# Reading an antibody interface on amicyanin

The surface this antibody covers on amicyanin, a bacterial copper protein, is made mostly of loops, with a stretch of strand alongside. It offers charged side chains, exposed backbone and hydrophobic patches.

Target sequence: MKPTFVMLIAAALVTGPALGADHEVMIRGMAFQPASLSVSPGDTVTLVNAEGAAHTATARGGGFDTGRLKRDQSATIRIAAAGSLSYFCKLHPAMKGRIAAR

Starting antibody Fv: VH: QVQLVQSGAEVKKPGASVKVSCKASGYTFTSDDINWVRQAPGQGLEWMGWINPSNGNTDYAQKVQGRVTMTADTSTSTAYMDLRSLRSDDTAVYYCARASYEDDHLFMDVWGQGTTVTVSS VL: DIVMTQTPLSLSVTPGQPASISCKSSQSVVDSYGINWLYWYLQKPGQPPQLLIYEASNRFSGVPDRFSGSGSGTDFTLKISRVEAEDVGIYYCMQTLQSPDTFGQGTKVEIK

This is the structural model for those sequences.
């Protein structure tokens, strides 16, 4: 008998459409890193604030808005369609990013 | 005109739940966070948490973590605060407040009228 | 949690005289870029709170210029240069640098 507890993670195989990839954007140094990101439709983007100042990632025209992310908070957005999304921080409008989906 | 209008007063017994509503008008509901703040009789203000209506993300005060659920219905521009397992020290006026981003600054500029919740045996 | 401590807790002021309220935080409320996440609210009798000062020193729209905020880091002051009858109520400082947002205990301002 082993004294070790083993955590069982059930993985479901999905035979439908392929799952999208997840991409990470770090918020640090008053910048989105990377500032320009290429993805495919169906992918997700996770934005993580790695610094003490609060930030948002907000698409022009209302395509997405993470709301305020304090240190270590994150939000995930889904990229549903091909196209280009420019986004910025509502607290620091000179902070800009772009997501291109093709 | 920006407005937040809350549901009416509630009287509850210990162990029950209460769900307070906060209907927003006069602005784009999904552009600003909704905060919940309570005030026990004769006491100061206590922040409970907030919700981002655009994606449903929340941040809760540790004191109420596990007993509170904040939600938003974008089709009706209404935020909700559901507090469960009520205790007598949950007796308070419950406020919702919009946190807006005007001119690149964040501030809670518009508050609801408050909802009195009384928890008594 | 960041504890916000106000002094005094009660203040009785002759109309037209100045008032000053101190707010001290248990930890700095300034971010890495120099912004103080410190706010002042007034709650008039029977009303919800209303915003007076944001980011330590900025007057919110429509707030009279007799209100001013100052301070940085852990020590903050709200001043009313000439108290009027409409200024009666409870004043709260609040920080939102760290979760949870926290308020001071409040300072009740009365006219004598």

Structures and outcomes alike are computed, so every verdict on binding is a prediction from a modelled interface. Numbering runs sequentially along each chain. Binder residues carry the prefix VH or VL, and all others belong to the target. Each step is compared with the baseline, the best design so far.

## CDR-L3 and its neighbouring loops

Problem: How would you rate VH Asn57Val together with VL Leu97Tyr?

Solution: Harmful to predicted binding, most likely. VH Asn57 lightly brushes Thr66, Ser74 and Ala75, while VL Leu97 grazes Gly52 and Lys70. The variant has no reliable pose, and neither mutation can be blamed separately.

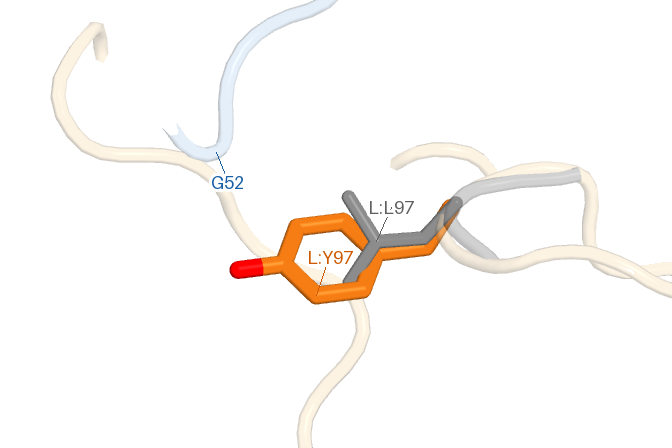
VL Leu97Tyr near Gly52, overlaid on the earlier pose, with the old side chain gray, the new one orange and the target blue. Only one of the repeated predictions is pictured each time, with dashes for its possible hydrogen bonds; the text goes by what most predictions agree on, which may be fewer bonds.

Problem: Is VL Gln98Asp favourable or unfavourable for binding?

Solution: Favourable, as predicted here, and it joins the baseline. Glutamine only skims Lys70, whereas aspartate hydrogen-bonds to it through its own backbone. A negative charge may also suit this basic stretch of the target.

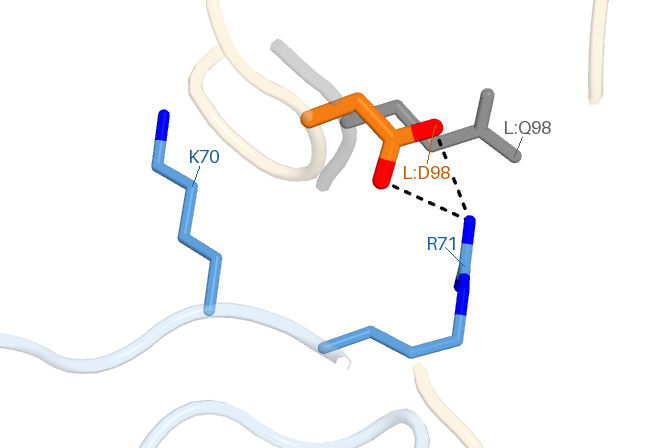
VL Gln98Asp beside Lys70 and Arg71.

Problem: In the model, does VL Trp37Arg tighten or loosen the complex?

Solution: It loosens it greatly. This CDR-L1 tryptophan rests against Leu91, and the variant cannot be placed with confidence. Arginine probably sacrifices that hydrophobic contact while bringing positive charge near Arg68.

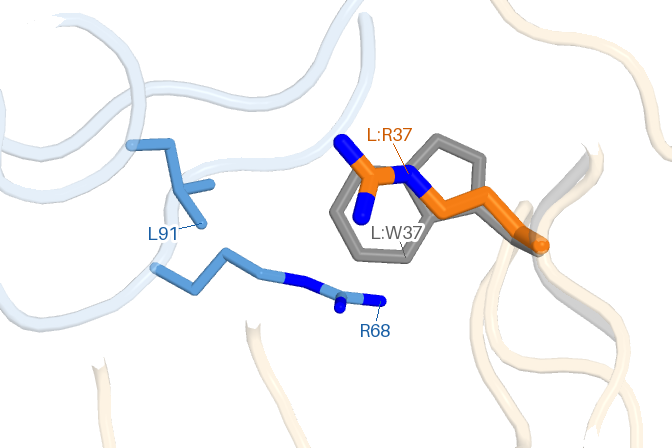
VL Trp37Arg overlaid on the earlier pose, with Arg68 and Leu91.

Problem: How does VL Thr96Ser rate as a modification?

Solution: Most likely neutral for predicted binding, so threonine stays. Serine keeps the hydrogen bond to Arg68 but loses the packing against it. Elsewhere, VH Tyr101 gains a bond to the Arg68 backbone and VL Trp37 meets Ala54, which may compensate.

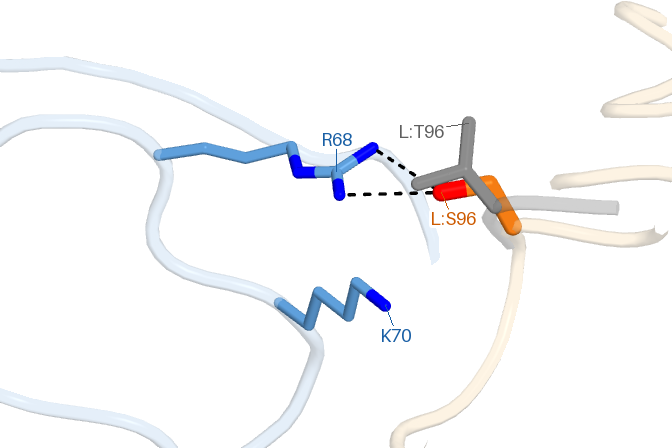
VL Thr96Ser beside Arg68 and Lys70.

Problem: Would you call VL Asp98Tyr favourable or unfavourable?

Solution: Strongly unfavourable in the prediction. Aspartate makes a backbone hydrogen bond to Lys70, and no dependable pose emerges with tyrosine. A bulky ring may fit poorly here.

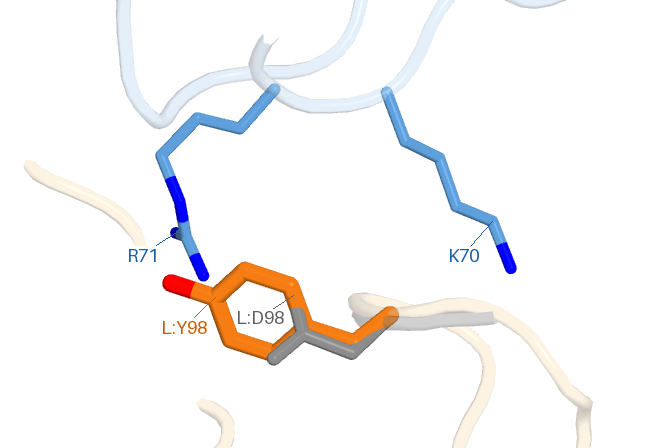
VL Asp98Tyr overlaid on the earlier pose, with Lys70 and Arg71.

## The surface around Arg68 and Met30

Problem: Does VH Tyr101Trp tighten or loosen the modelled complex?

Solution: It loosens it sharply. This CDR-H3 tyrosine lies against Thr56, Lys90 and Leu91. Tryptophan's placement is uncertain, but its double ring may be too large for that space.

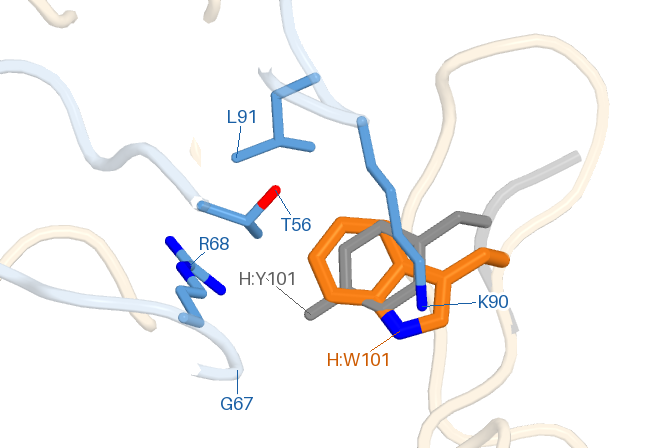
VH Tyr101Trp among Thr56, Arg68, Lys90 and Leu91.

Problem: What rating would you give VL Thr96Gln?

Solution: Very harmful to predicted binding. Threonine both touches and hydrogen-bonds Arg68, while glutamine yields no trustworthy pose. Since serine is tolerated, the likely need is a short side chain with a hydroxyl.

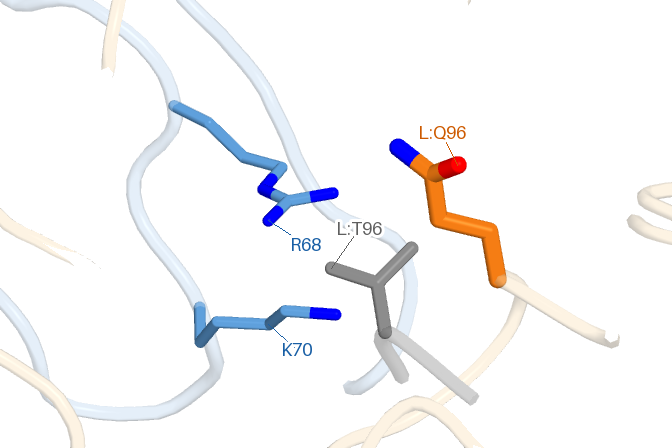
VL Thr96Gln beside Arg68 and Lys70.

Problem: Does VL Tyr33Phe favour or disfavour binding?

Solution: It is predicted to disfavour it heavily. The tyrosine nestles against Met30, Glu51 and Ala53, and hydrogen-bonds to Glu51 and the Met30 backbone. The variant's pose is unresolved, but phenylalanine lacks only the hydroxyl, which suggests those bonds matter.

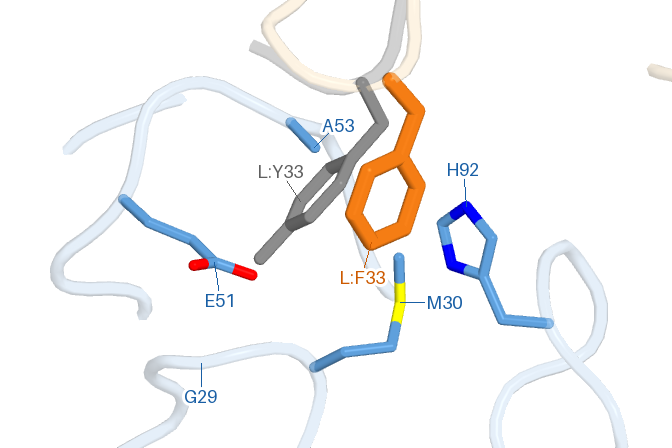
VL Tyr33Phe overlaid on the earlier pose, with Met30, Glu51 and Ala53.

Problem: In the model, do VH Asn52Arg and VL Asp98Thr together tighten or loosen the complex?

Solution: They loosen it greatly. VH Asn52 hydrogen-bonds to the Asp65 backbone, and the VL Asp98 backbone to Lys70. No reliable pose shows what replaces these bonds. Arginine may crowd the target loop, but the two effects cannot be separated.

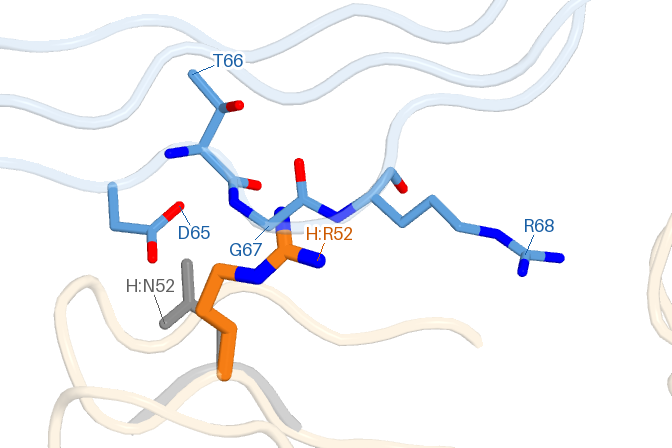
VH Asn52Arg overlaid on the earlier pose, with Asp65 through Arg68.

Problem: How would you rate VH Asp33Tyr?

Solution: Most likely very harmful to modelled binding. This CDR-H1 aspartate only just reaches Gly67 and Arg68, so lost contacts explain little. The variant's placement is uncertain, and the ring may simply lack room.

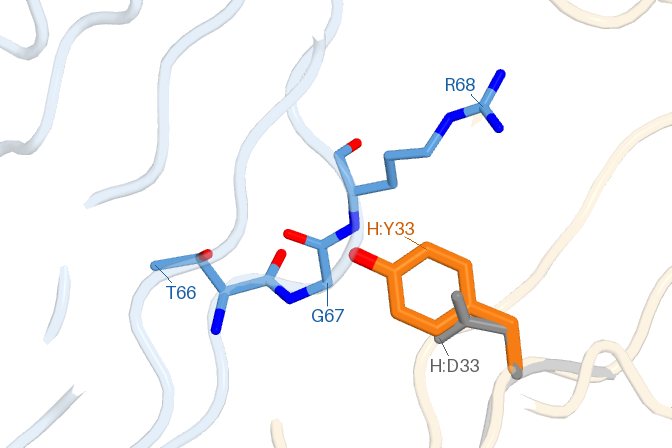
VH Asp33Tyr overlaid on the earlier pose, with Thr66, Gly67 and Arg68.

Problem: Is VL Thr96Trp favourable or unfavourable?

Solution: Highly unfavourable, by prediction. A large indole replaces the small hydroxyl-bearing partner of Arg68, and no credible pose results. This again suggests a cramped site.

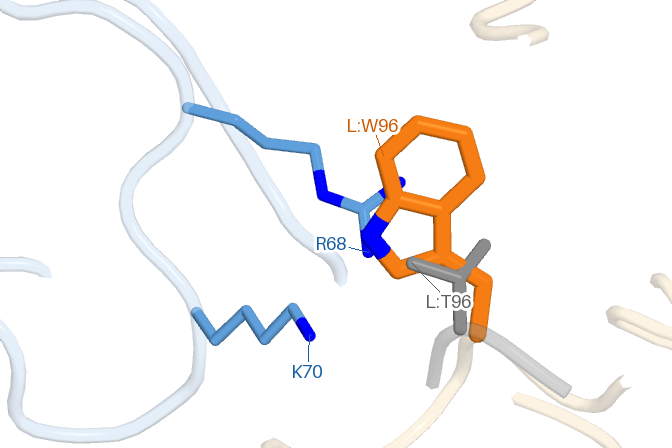
VL Thr96Trp overlaid on the earlier pose, with Arg68 and Lys70.

Problem: Does VL Tyr33Asn tighten or loosen the computed complex?

Solution: It loosens it severely. Asparagine can form hydrogen bonds, but is probably too short to bridge Met30 and Glu51 as tyrosine does. Its own contacts cannot be assigned reliably here.

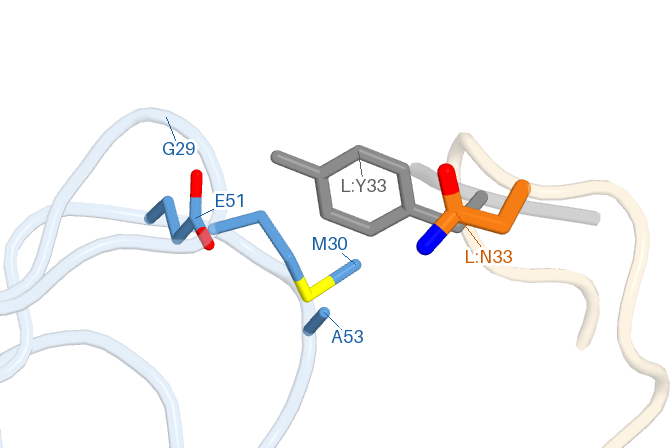
VL Tyr33Asn overlaid on the earlier pose, with Met30, Glu51 and Ala53.

Problem: How do VL Tyr33Val and VL Thr96Tyr rate as a pair?

Solution: Very harmful to predicted binding. Valine cannot reproduce the side-chain bonds to Met30 and Glu51, and the new tyrosine may crowd Arg68. The pose is unsettled, and either mutation could be responsible.

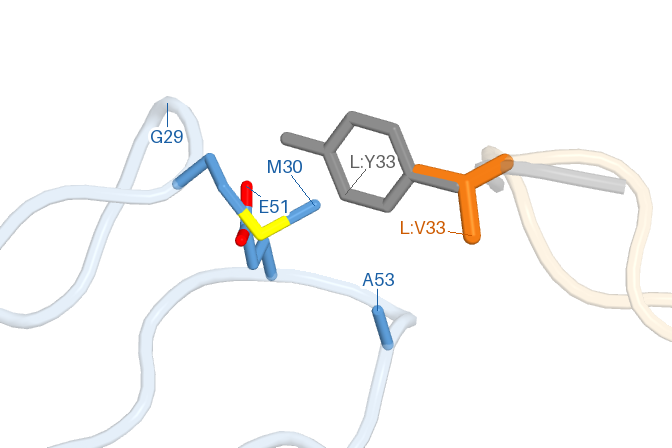
VL Tyr33Val overlaid on the earlier pose, with Met30, Glu51 and Ala53.

## The VH loops

Problem: Is VH Asp104Met favourable or unfavourable for binding?

Solution: Neither; it looks neutral in the model, and aspartate stays. Both side chains lean on Pro93, suggesting that this contact needs no charge. VH Tyr101 gains a bond to the Arg68 backbone without evident benefit.

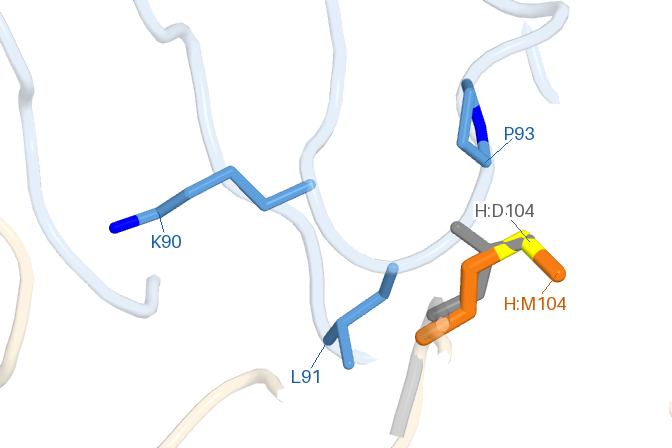
VH Asp104Met beside Lys90, Leu91 and Pro93.

Problem: In the model, does VH Asn55Ile tighten or loosen the complex?

Solution: It tightens it greatly and enters the baseline. Asparagine hydrogen-bonds to the Asp65 backbone, whereas isoleucine settles against Phe64, Asp65, Thr66 and Ile77. VH Asn52 also loses its bond to the Asp65 backbone but now touches Thr66, while VH Trp50 meets Gly67 and VH Ser54 packs against Asp65. Covering hydrophobic surface plausibly outweighs the lost bonds, since water can satisfy exposed polar groups.

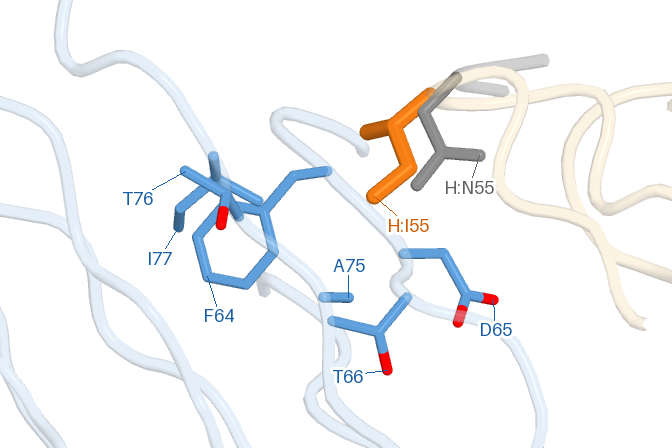
VH Asn55Ile among Phe64, Asp65, Thr66 and Ile77.

Problem: How would you rate VH Asp33Gln together with VH Leu106Val?

Solution: Most likely beneficial to predicted binding, and both are carried forward. Glutamine sits against Gly67, which aspartate only grazes. Valine keeps leucine's contact with Arg68 and adds Leu91. VH Asn52 trades packing against Thr66 and Gly67 for hydrogen bonds to the Asp65 and Thr66 backbone, and VH Trp50 loses its Gly67 contact. The loops may seat better overall, though neither mutation earns the credit alone.

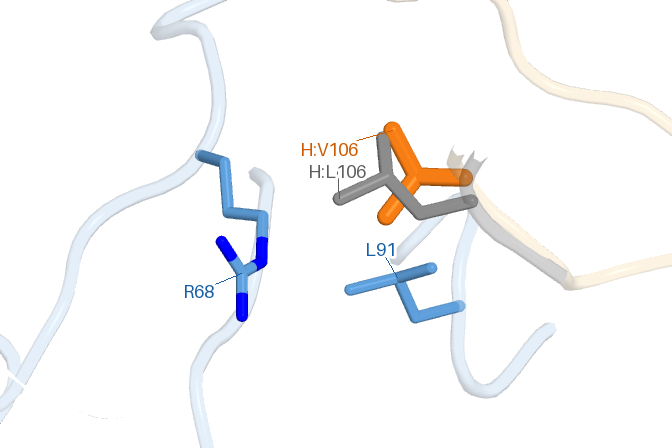
VH Leu106Val beside Arg68 and Leu91.

## The VL loops facing Lys70 and Met30

Problem: On this baseline, is VL Asp98Gln favourable or unfavourable?

Solution: Neither; it is predicted to be neutral, so aspartate stays. Both residues now make only glancing contact with Lys70. Aspartate's earlier advantage therefore seems to depend on the rest of the interface.

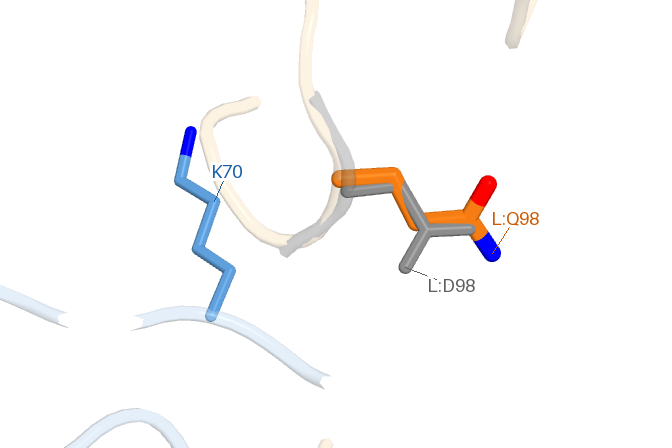
VL Asp98Gln beside Lys70.

Problem: On this baseline, does VL Tyr33Asn tighten or loosen the modelled complex?

Solution: It loosens it, though less drastically than before. Asparagine still touches Met30, but loses the hydrogen bonds and the packing against Glu51 and Ala53. New packing between VL Thr96 and Arg68 apparently cannot make up the difference.

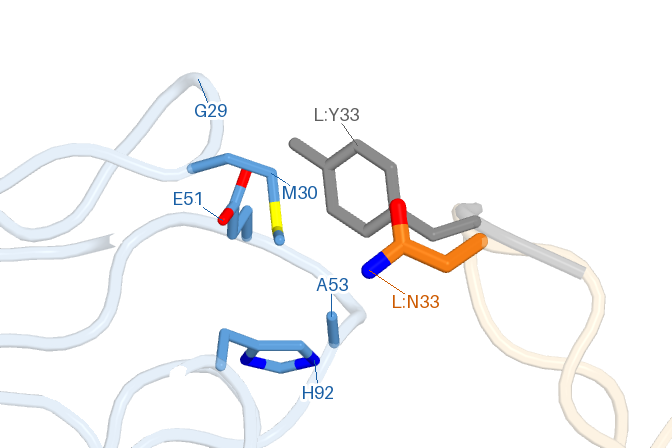
VL Tyr33Asn near Met30, Glu51 and Ala53.

## The whole interface

The best design combines VH Asp33Gln, VH Asn55Ile, VH Leu106Val and VL Gln98Asp. It is predicted to bind far better than the start, and its interface is modelled with confidence.

Its sequence: VH: QVQLVQSGAEVKKPGASVKVSCKASGYTFTSDQINWVRQAPGQGLEWMGWINPSIGNTDYAQKVQGRVTMTADTSTSTAYMDLRSLRSDDTAVYYCARASYEDDHVFMDVWGQGTTVTVSS VL: DIVMTQTPLSLSVTPGQPASISCKSSQSVVDSYGINWLYWYLQKPGQPPQLLIYEASNRFSGVPDRFSGSGSGTDFTLKISRVEAEDVGIYYCMQTLDSPDTFGQGTKVEIK

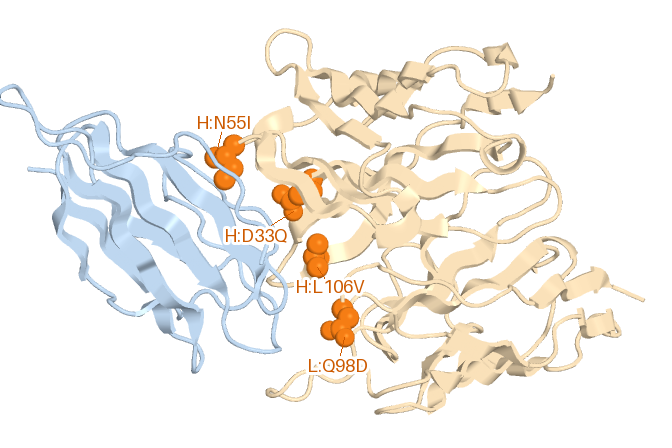
The final complex, with the target pale blue, the binder pale orange and side chains that differ from the start as orange spheres.

In CDR-H2, the predictions favour a hydrophobic side chain at VH 55, where isoleucine retains its Ile77 contact in the final model. Around it, the small polar VH Asn52, VH Ser54 and VH Asn57 bond to the backbone of the Asp65–Thr66 segment. Glutamine at VH 33 and valine at VH 106 are favoured as a pair.

The predictions also favour keeping three aromatics: VL Tyr33, with its hydroxyl, at Met30 and Glu51, and VH Tyr101 and VL Trp37 against Leu91. VL 96 suits a small hydroxyl-bearing residue beside Arg68. VL Asp101 forms a salt bridge with Lys70, though no step tests it. VH 104 accepts aspartate or methionine, and VL 98 accepts aspartate or glutamine in the final setting.

The changes to avoid, by these predictions, are long or bulky residues at VL 96, tyrosine at VL 98 or VH 33, tryptophan at VH 101, arginine at VL 37, and trimming the tyrosine at VL 33.